# Designing a minibinder for a Haladaptatus Roadblock/LAMTOR2 protein

This site posed a problem of mixed chemistry: exposed nonpolar side chains lay among charged, mostly acidic ones, so a binder had to cover the former without stranding the latter away from water. The target was a Roadblock/LAMTOR2 domain-containing protein from Haladaptatus, and the binder was a helical protein of 94 residues. All structures and binding effects described here came from computation rather than measurement.

Target sequence: MNADELITELQDAVGDSLRTIAIGDADSETFSIAFMRDDIGALYSDSERQKIAHDLVLENLVEVRQEDLFEPLGDLQFTTRVFEHGINVIGWGGTRGAFIGLDPDETLIPTTIRACRTVFD

Starting binder: REEIAKKMQEILDELDELVKKYPDDNGAFKEVIDKMKESYEDLVSGGDYNPFSILKALNKLKKSDFYKKNKKLSDKFFDLFVIFIYYFKEYISQ

Predicted starting complex, target first:
């Protein structure tokens, strides 16, 4: 996964509605912010972002069970959470994962997933 | 908070017993349990825990032939694993 390519694809797909792109890497045991819209940068401290990143990894660990429960569907690729004031799309592929924060418009979900798929793998 | 930590320790002990009944050829189940223990100890001591290390070990386990072939062990392991992660998250939120 190329972070610059992901930023470009998502900005083309959802424009100014893109809030955040963060990338996790299990092999290097790291998490990094690839993109953050200016207004989002004021909402969370670095410490709060680290806690969020760790919680997202914990969520991924639990979500692996979904692949066993729904084995004919194959691997779980994306999880979407729709909040009152924002949308989070999380995608994990093997050792790497992406967190994408969006403005609260459900029409962004399919375009975001398609954009991620053009860059993942 | 102390009760949540006790639940996590009981699960780790139960996982140790489970793996003894089904020795794995490459230690992949043991590695996940060891990383769970490390994260548990870091969490309850107030230190920085590392959930990426659990993820790395879990990914290695899911690739193993032993995991794929031994459904009984794998199902029992995941049941306990999911409950452990649930309590881990509850501990953080307290």
């Amino acid at each position: 996964m190329n972070a610059d390519e992901l930023i470009t694809e998502l900005q083309d797909a959802v424009g100014d509605s893109l809030r955040t792109i963060a990338i996790g890497d299990a092999d290097s045991e790291t998490f990094s912010i690839a993109f953050m819209r200016d207004d989002i940068g004021a909402l969370y401290s670095d410490s709060e972002r680290q806690k969020i990143a760790h919680d997202l990894v914990l969520e991924n660990l639990v979500e692996v069970r979904q692949e066993d429960l729904f084995e004919p569907l194959g691997d779980l690729q994306f999880t979407t959470r729709v909040f009152e004031h924002g949308i989070n799309v999380i995608g994990w592929g093997g050792t790497r994962g992406a967190f994408i924060g969006l403005d609260p418009d459900e029409t962004l979900i399919p375009t975001t997933i398609r954009a991620c798929r053009t860059v993942f793998d | 908070r102390e009760e949540i930590a006790k639940k996590m320790q009981e699960i780790l002990d139960e996982l140790d017993e489970l793996v003894k009944k089904y020795p794995d050829d490459n230690g992949a189940f043991k590695e996940v349990i060891d990383k769970m223990k490390e994260s548990y100890e870091d969490l309850v001591s107030g230190g920085d825990y590392n959930p990426f290390s659990i993820l790395k070990a879990l990914n290695k386990l899911k690739k193993s032939d032993f995991y794929k072939k031994n459904k009984k062990l794998s199902d029992k392991f995941f049941d306990l694993f999911v409950i452990f992660i649930y309590y881990f998250k509850e501990y953080i939120s307290q």

The binder's helices 3 and 5 lay against a helical stretch of the target, from His54 to Asp68, with helix 3 also reaching the strands and loop around target Glu29. Each variant carried mutations in the binder and was compared with the parent, the best design up to that point.

## 1. Y67H/V82Y

The Y67H/V82Y variant ranked level with the parent and was not kept. Binder position 67, in helix 4, lost a marginal contact with target Asp68. In helix 5, Tyr82 still met target Arg65, adding a hydrogen bond to its backbone and contact with Val62. However, the binder's Lys62 and Asp79 lost their salt bridges and its Phe78 left target Val64, so gains and losses may have cancelled.

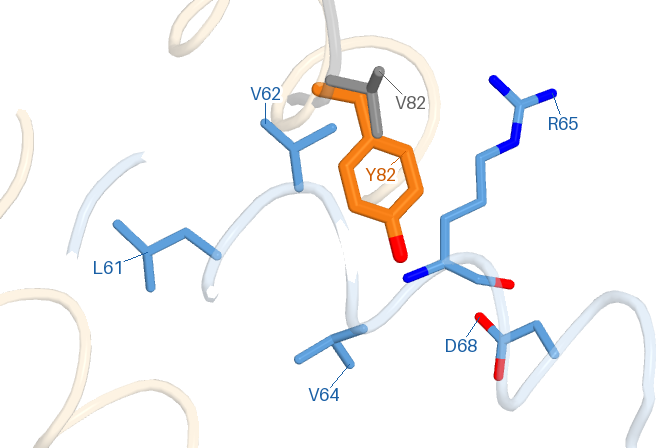
V82Y near target Val62 and Arg65, with the old side chain gray, the new one orange and target residues blue. Here and below, any dashes link polar atoms that lie close in one sampled model; some don't hold up in repeat predictions, and the text doesn't count them.

## 2. K7E/S53A

K7E/S53A was predicted to be tolerated, with no real gain, and the parent stayed. Binder position 7, in helix 1, made no lasting target contact with either charge. Position 53, in helix 3, only grazed target Glu29 as serine or alanine, suggesting that its hydroxyl mattered little.

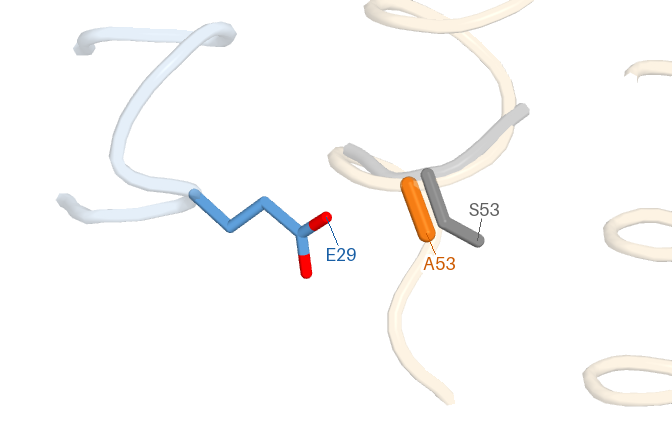
S53A beside target Glu29.

## 3. K62R/Y67L

Combining K62R with Y67L left the ranking essentially unchanged, and neither was adopted. In helix 3, arginine did what lysine had done, lying against target Val64 and pairing with Glu67. Binder Leu67 gave up only the tyrosine's faint touch on target Asp68.

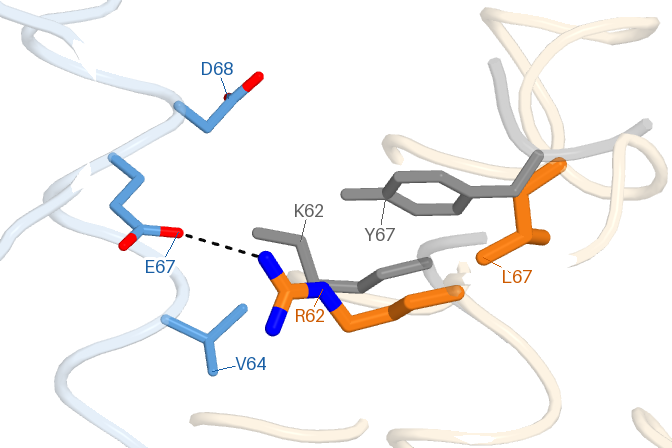
K62R and Y67L with target Val64, Glu67 and Asp68.

## 4. N50A/D79F

N50A/D79F ranked far lower than the parent. Binder Asn50, in the loop before helix 3, had hydrogen-bonded to target Glu29, while Asp79 in helix 5 had formed a salt bridge with target Arg65. Neither replacement side chain could make such bonds. The variant could not be placed reliably on the target, and the two mutations' effects could not be separated.

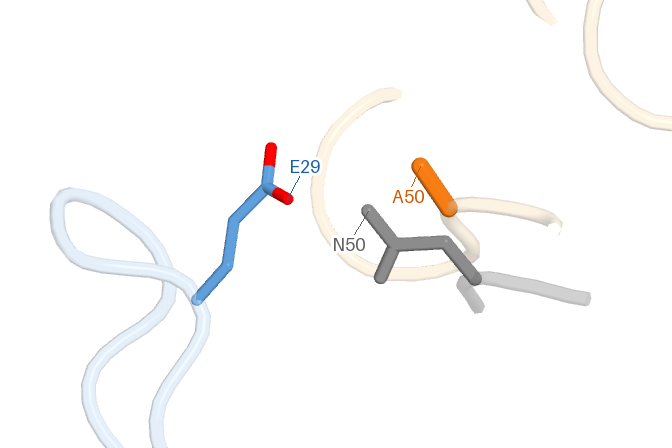
N50A next to target Glu29.

## 5. F81S

On its own, F81S was predicted to destabilize the complex. The phenyl ring in helix 5 had rested on target Leu61, whereas serine made no steady contact, and binder Leu55 also lost touch with target Trp92. A small polar side chain probably left a gap over the nonpolar leucine.

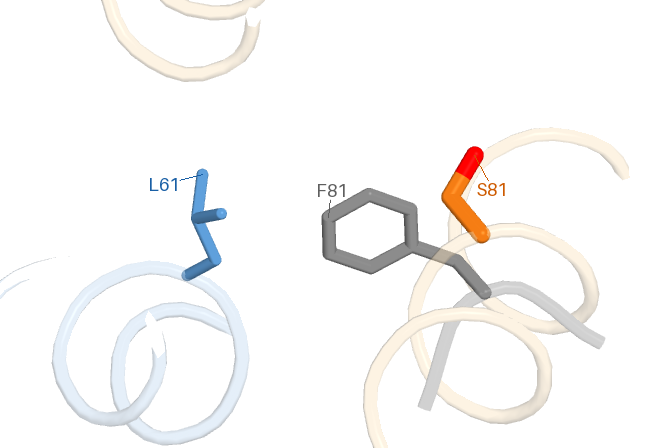
F81S and target Leu61.

## 6. F52W/V82T

F52W/V82T was a better predicted binder and became the parent. Near the start of helix 3, Phe52 had touched target Asp25, Glu29, Thr30, Phe31 and Val57. Tryptophan kept these, reached Gly24, Ala26 and Trp92, and hydrogen-bonded to the Glu29 backbone. An indole offers both a broader face and an NH donor, which plausibly suited this partly polar pocket.

Meanwhile, binder position 82 switched from target Arg65 to Val62, binder Lys56 gained a salt bridge to target Glu29, and binder Leu55 lost some packing. The improvement belonged to the pair of mutations.

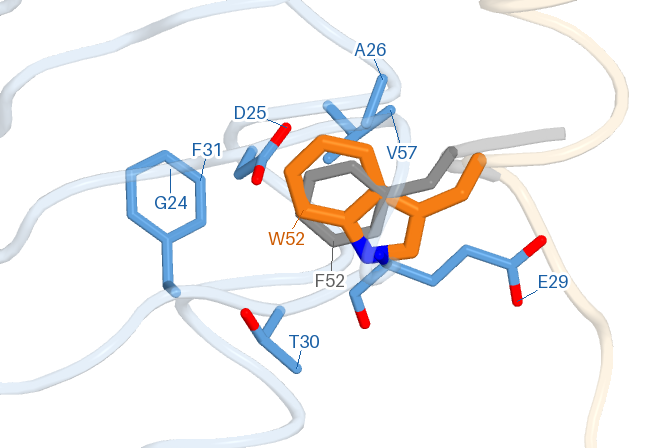
F52W among target Gly24, Asp25, Ala26, Glu29, Thr30, Phe31 and Val57.

## 7. P51L

P51L was predicted to be severely damaging. At the head of helix 3, proline had nestled against target His54, Val57 and Leu58, and leucine retained only Leu58. The binder's Leu55, Lys56 and Thr82 lost contacts too. Proline's compact, rigid ring may have both fitted this spot and set up the helix behind it.

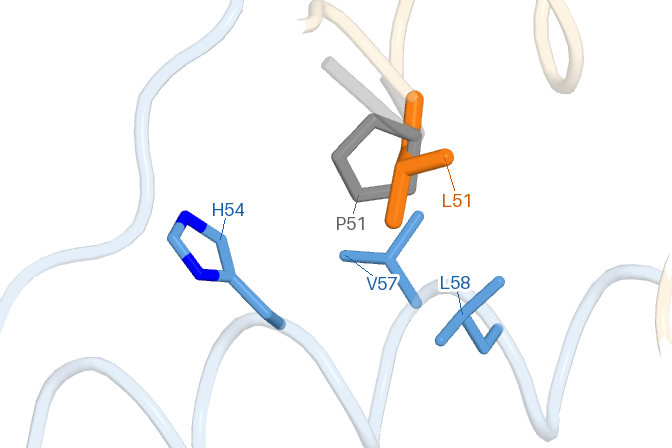
P51L against target His54, Val57 and Leu58.

## 8. P51A/W52R

With P51A/W52R, the design ranked far below the parent. No trustworthy complex emerged, so the new contacts were unknown. The variant removed both the proline ring from the target helix and the indole from the adjoining pocket. Arginine's charge might have suited the nearby acids, but evidently did not rescue this combination.

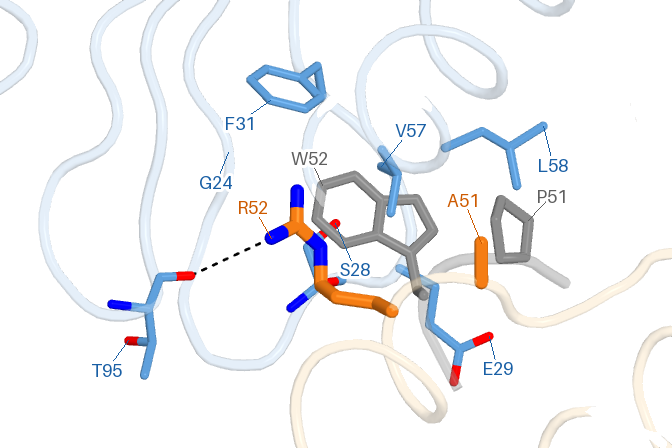
P51A and W52R near target Glu29, Phe31, Val57 and Leu58.

## 9. P51F

The single mutation P51F gave a much poorer predicted binder. Its position on the target was too uncertain to interpret. Together with the leucine result, this suggested that extra nonpolar bulk could not replace proline's shape and backbone constraint beside target His54, Val57 and Leu58.

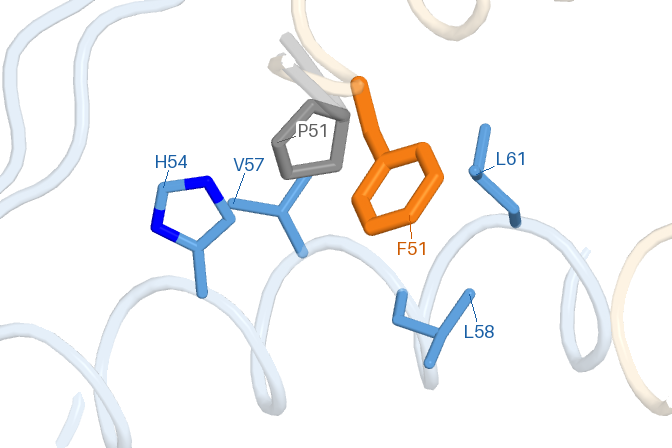
P51F with target His54, Val57, Leu58 and Leu61.

## 10. Y49F/W52F

Y49F/W52F ranked lower than the parent. In the binder's loop, Phe49 lay on target His54 as tyrosine had. Phe52 kept most of the pocket contacts but lost target Trp92 and the hydrogen bond to the Glu29 backbone, while binder Lys56 shifted from target Glu29 to Asp27. Losing the indole was the likelier cause, although the missing tyrosine hydroxyl could have contributed.

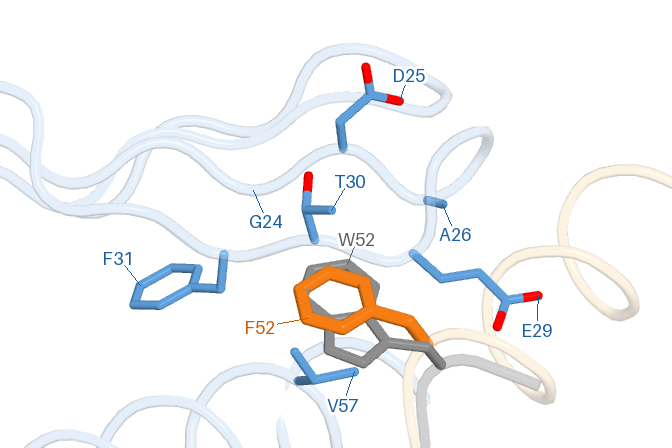
W52F amid target Asp25, Ala26, Glu29, Phe31 and Val57.

## 11. F78M

F78M was predicted to stabilize the complex and was carried forward. In the parent, this helix 5 phenylalanine had only skimmed target Arg65. Methionine packed against it, perhaps because a flexible chain could follow the arginine's aliphatic stem more closely than a rigid ring.

Elsewhere, binder Asn59 hydrogen-bonded to the backbone of target Gly94, and binder Lys71 paired with target Glu71. The binder's Leu58 and Lys62 lost some packing, but the net effect was favorable.

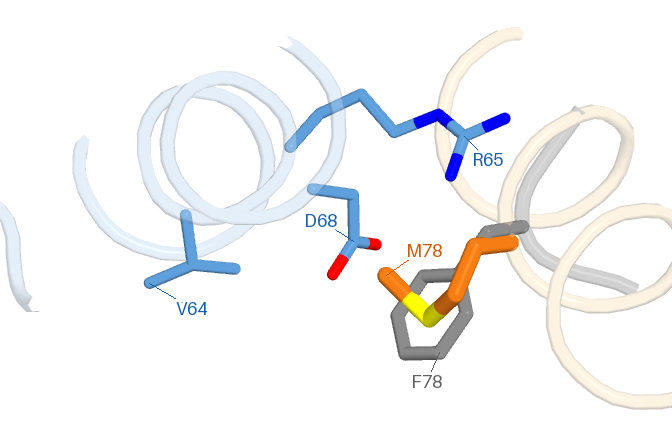
F78M alongside target Val64, Arg65 and Asp68.

## 12. L55V/K56R

The helix 3 pair L55V/K56R made a poorer predicted binder. Leu55 had touched target Val57, Leu61 and Trp92; the shorter valine kept Leu61 and picked up Ala26, but lost the others. Arg56 preserved the salt bridge to target Glu29 and added a hydrogen bond to the Ala26 backbone. The nonpolar loss at position 55 therefore seemed the more probable explanation.

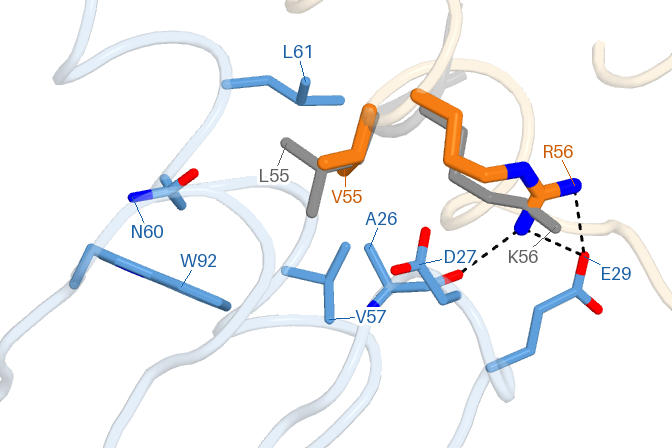
L55V and K56R near target Ala26, Glu29, Val57, Leu61 and Trp92.

## 13. L55I/K89R

L55I/K89R was predicted to destabilize the complex substantially. Binder Ile55 kept target Val57 and Leu61 but traded Trp92 for Asn60. In helix 5, Lys89 had formed salt bridges with target Asp55 and Glu59, and arginine retained only the one to Asp55. The binder's Tyr49 and Pro51 also lost contacts, and its Trp52 lost the hydrogen bond.

Like valine, isoleucine branches close to the backbone and may have fitted less well than leucine, but neither was tested alone.

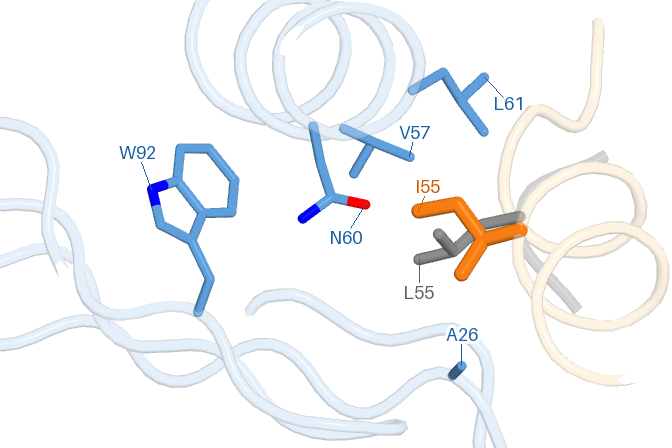
L55I with target Val57, Asn60, Leu61 and Trp92.

## 14. N59S/K62R

N59S/K62R ranked higher and replaced the parent. Both positions lay in helix 3. Serine surrendered the asparagine's hydrogen bond to target Gly94 and only brushed Thr95. Lys62 had paired with target Asp68, whereas Arg62 bridged Glu67 and Asp68, packed against Val64 and hydrogen-bonded to its backbone. Binder Leu55 gained target Asn60 and Thr95, and binder Asp75 gained a backbone hydrogen bond with target Arg65.

A guanidinium group is well suited to engaging several acceptors at once. Yet K62R had brought no gain in variant 3, so any benefit probably depended on Ser59 or other differences between those designs.

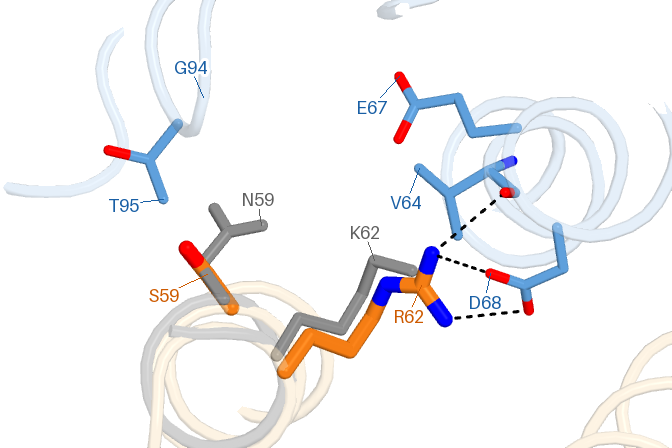
N59S and K62R with target Val64, Glu67, Asp68, Gly94 and Thr95.

## 15. R62F/D75L

R62F/D75L was predicted to be damaging. Binder Phe62 still covered target Val64 but could supply neither the hydrogen bond nor the salt bridges. In helix 5, Leu75 lost the aspartate's hold on target Arg65, and binder Met78 lost contact with that arginine as well. This charged end of the site apparently needed complementary charges more than added hydrophobicity.

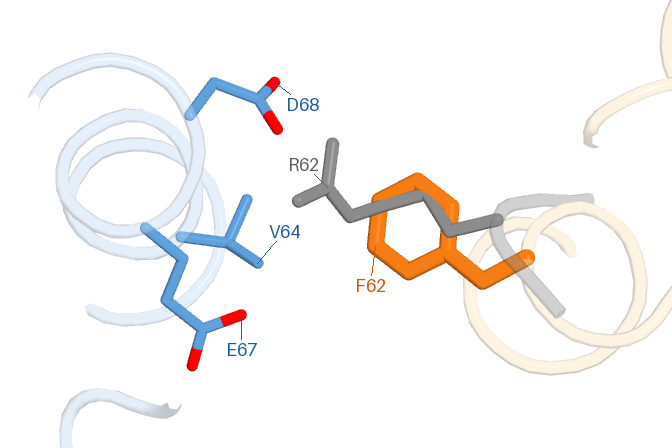
R62F facing target Val64, Glu67 and Asp68.

## 16. W52F/Q94A

The W52F/Q94A variant ranked far lower. The binder's terminal residue had no steady target contact before or after mutation. Phe52 lost target Gly24, Thr30, Trp92 and the hydrogen bond to the Glu29 backbone, while the binder's Tyr49 and Leu55 also lost contacts. As in variant 10, the evidence pointed toward the missing tryptophan, though again it was not the only change.

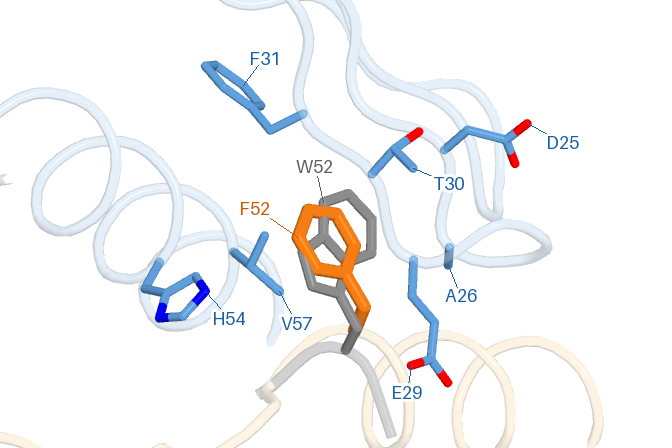
W52F near target Asp25, Ala26, Glu29, Phe31 and Val57.

## 17. I54W

I54W produced a poorer predicted binder. At this helix 3 position, tryptophan touched target Leu61 just as isoleucine had, finding no new partner. Binder Lys56 swapped its salt bridge from target Glu29 to Asp27, and the binder's Tyr49 and Leu55 lost packing. The larger ring may have nudged the helix out of place.

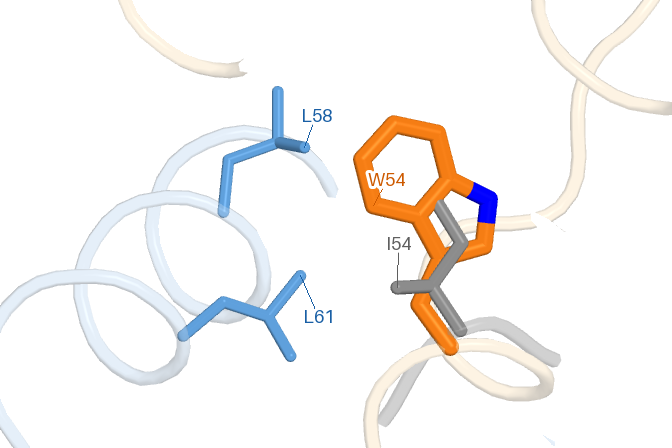
I54W beside target Leu58 and Leu61.

## The resulting design

The best design was variant 14, carrying F52W/N59S/K62R/F78M/V82T. It ranked far higher than the starting binder, and its interface was predicted with confidence.

Final binder: REEIAKKMQEILDELDELVKKYPDDNGAFKEVIDKMKESYEDLVSGGDYNPWSILKALSKLRKSDFYKKNKKLSDKFMDLFTIFIYYFKEYISQ

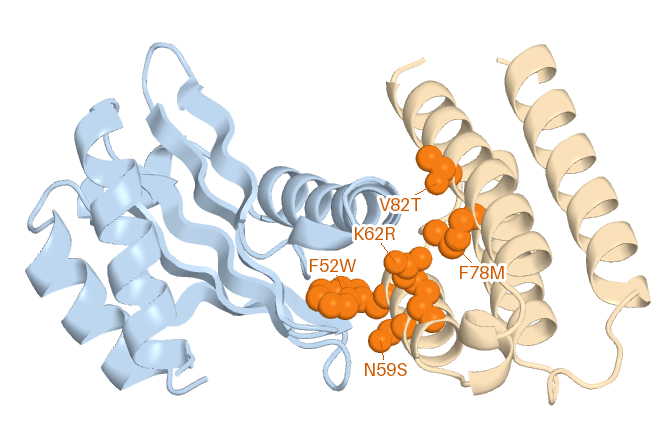
The final complex, with the target pale blue, the binder pale orange and side chains that differ from the start as orange spheres.

## What this target wants

The predictions favored a closely fitted nonpolar center. On the binder, that meant proline at 51 against target His54, Val57 and Leu58, and tryptophan at 52 filling the adjacent pocket and bonding to the Glu29 backbone. Around target Leu61, they favored the binder's Ile54, Leu55 and Phe81.

At the rim, the best-ranked design matched charges: binder Lys56 to target Glu29, Arg62 to Glu67 and Asp68, Lys89 to Asp55 and Glu59, and Asp75 and Asp79 to Arg65. A flexible methionine at binder position 78 was also favored against that arginine. Binder Ser59 and Thr82 arrived in winning pairs, so their individual value remained uncertain.

The predictions argued against replacing binder Pro51, enlarging position 54 to tryptophan or shrinking position 81 to serine. On the evidence of paired mutations, they also discouraged giving up Trp52, placing valine or isoleucine at 55, and exchanging the rim's polar partners for nonpolar side chains.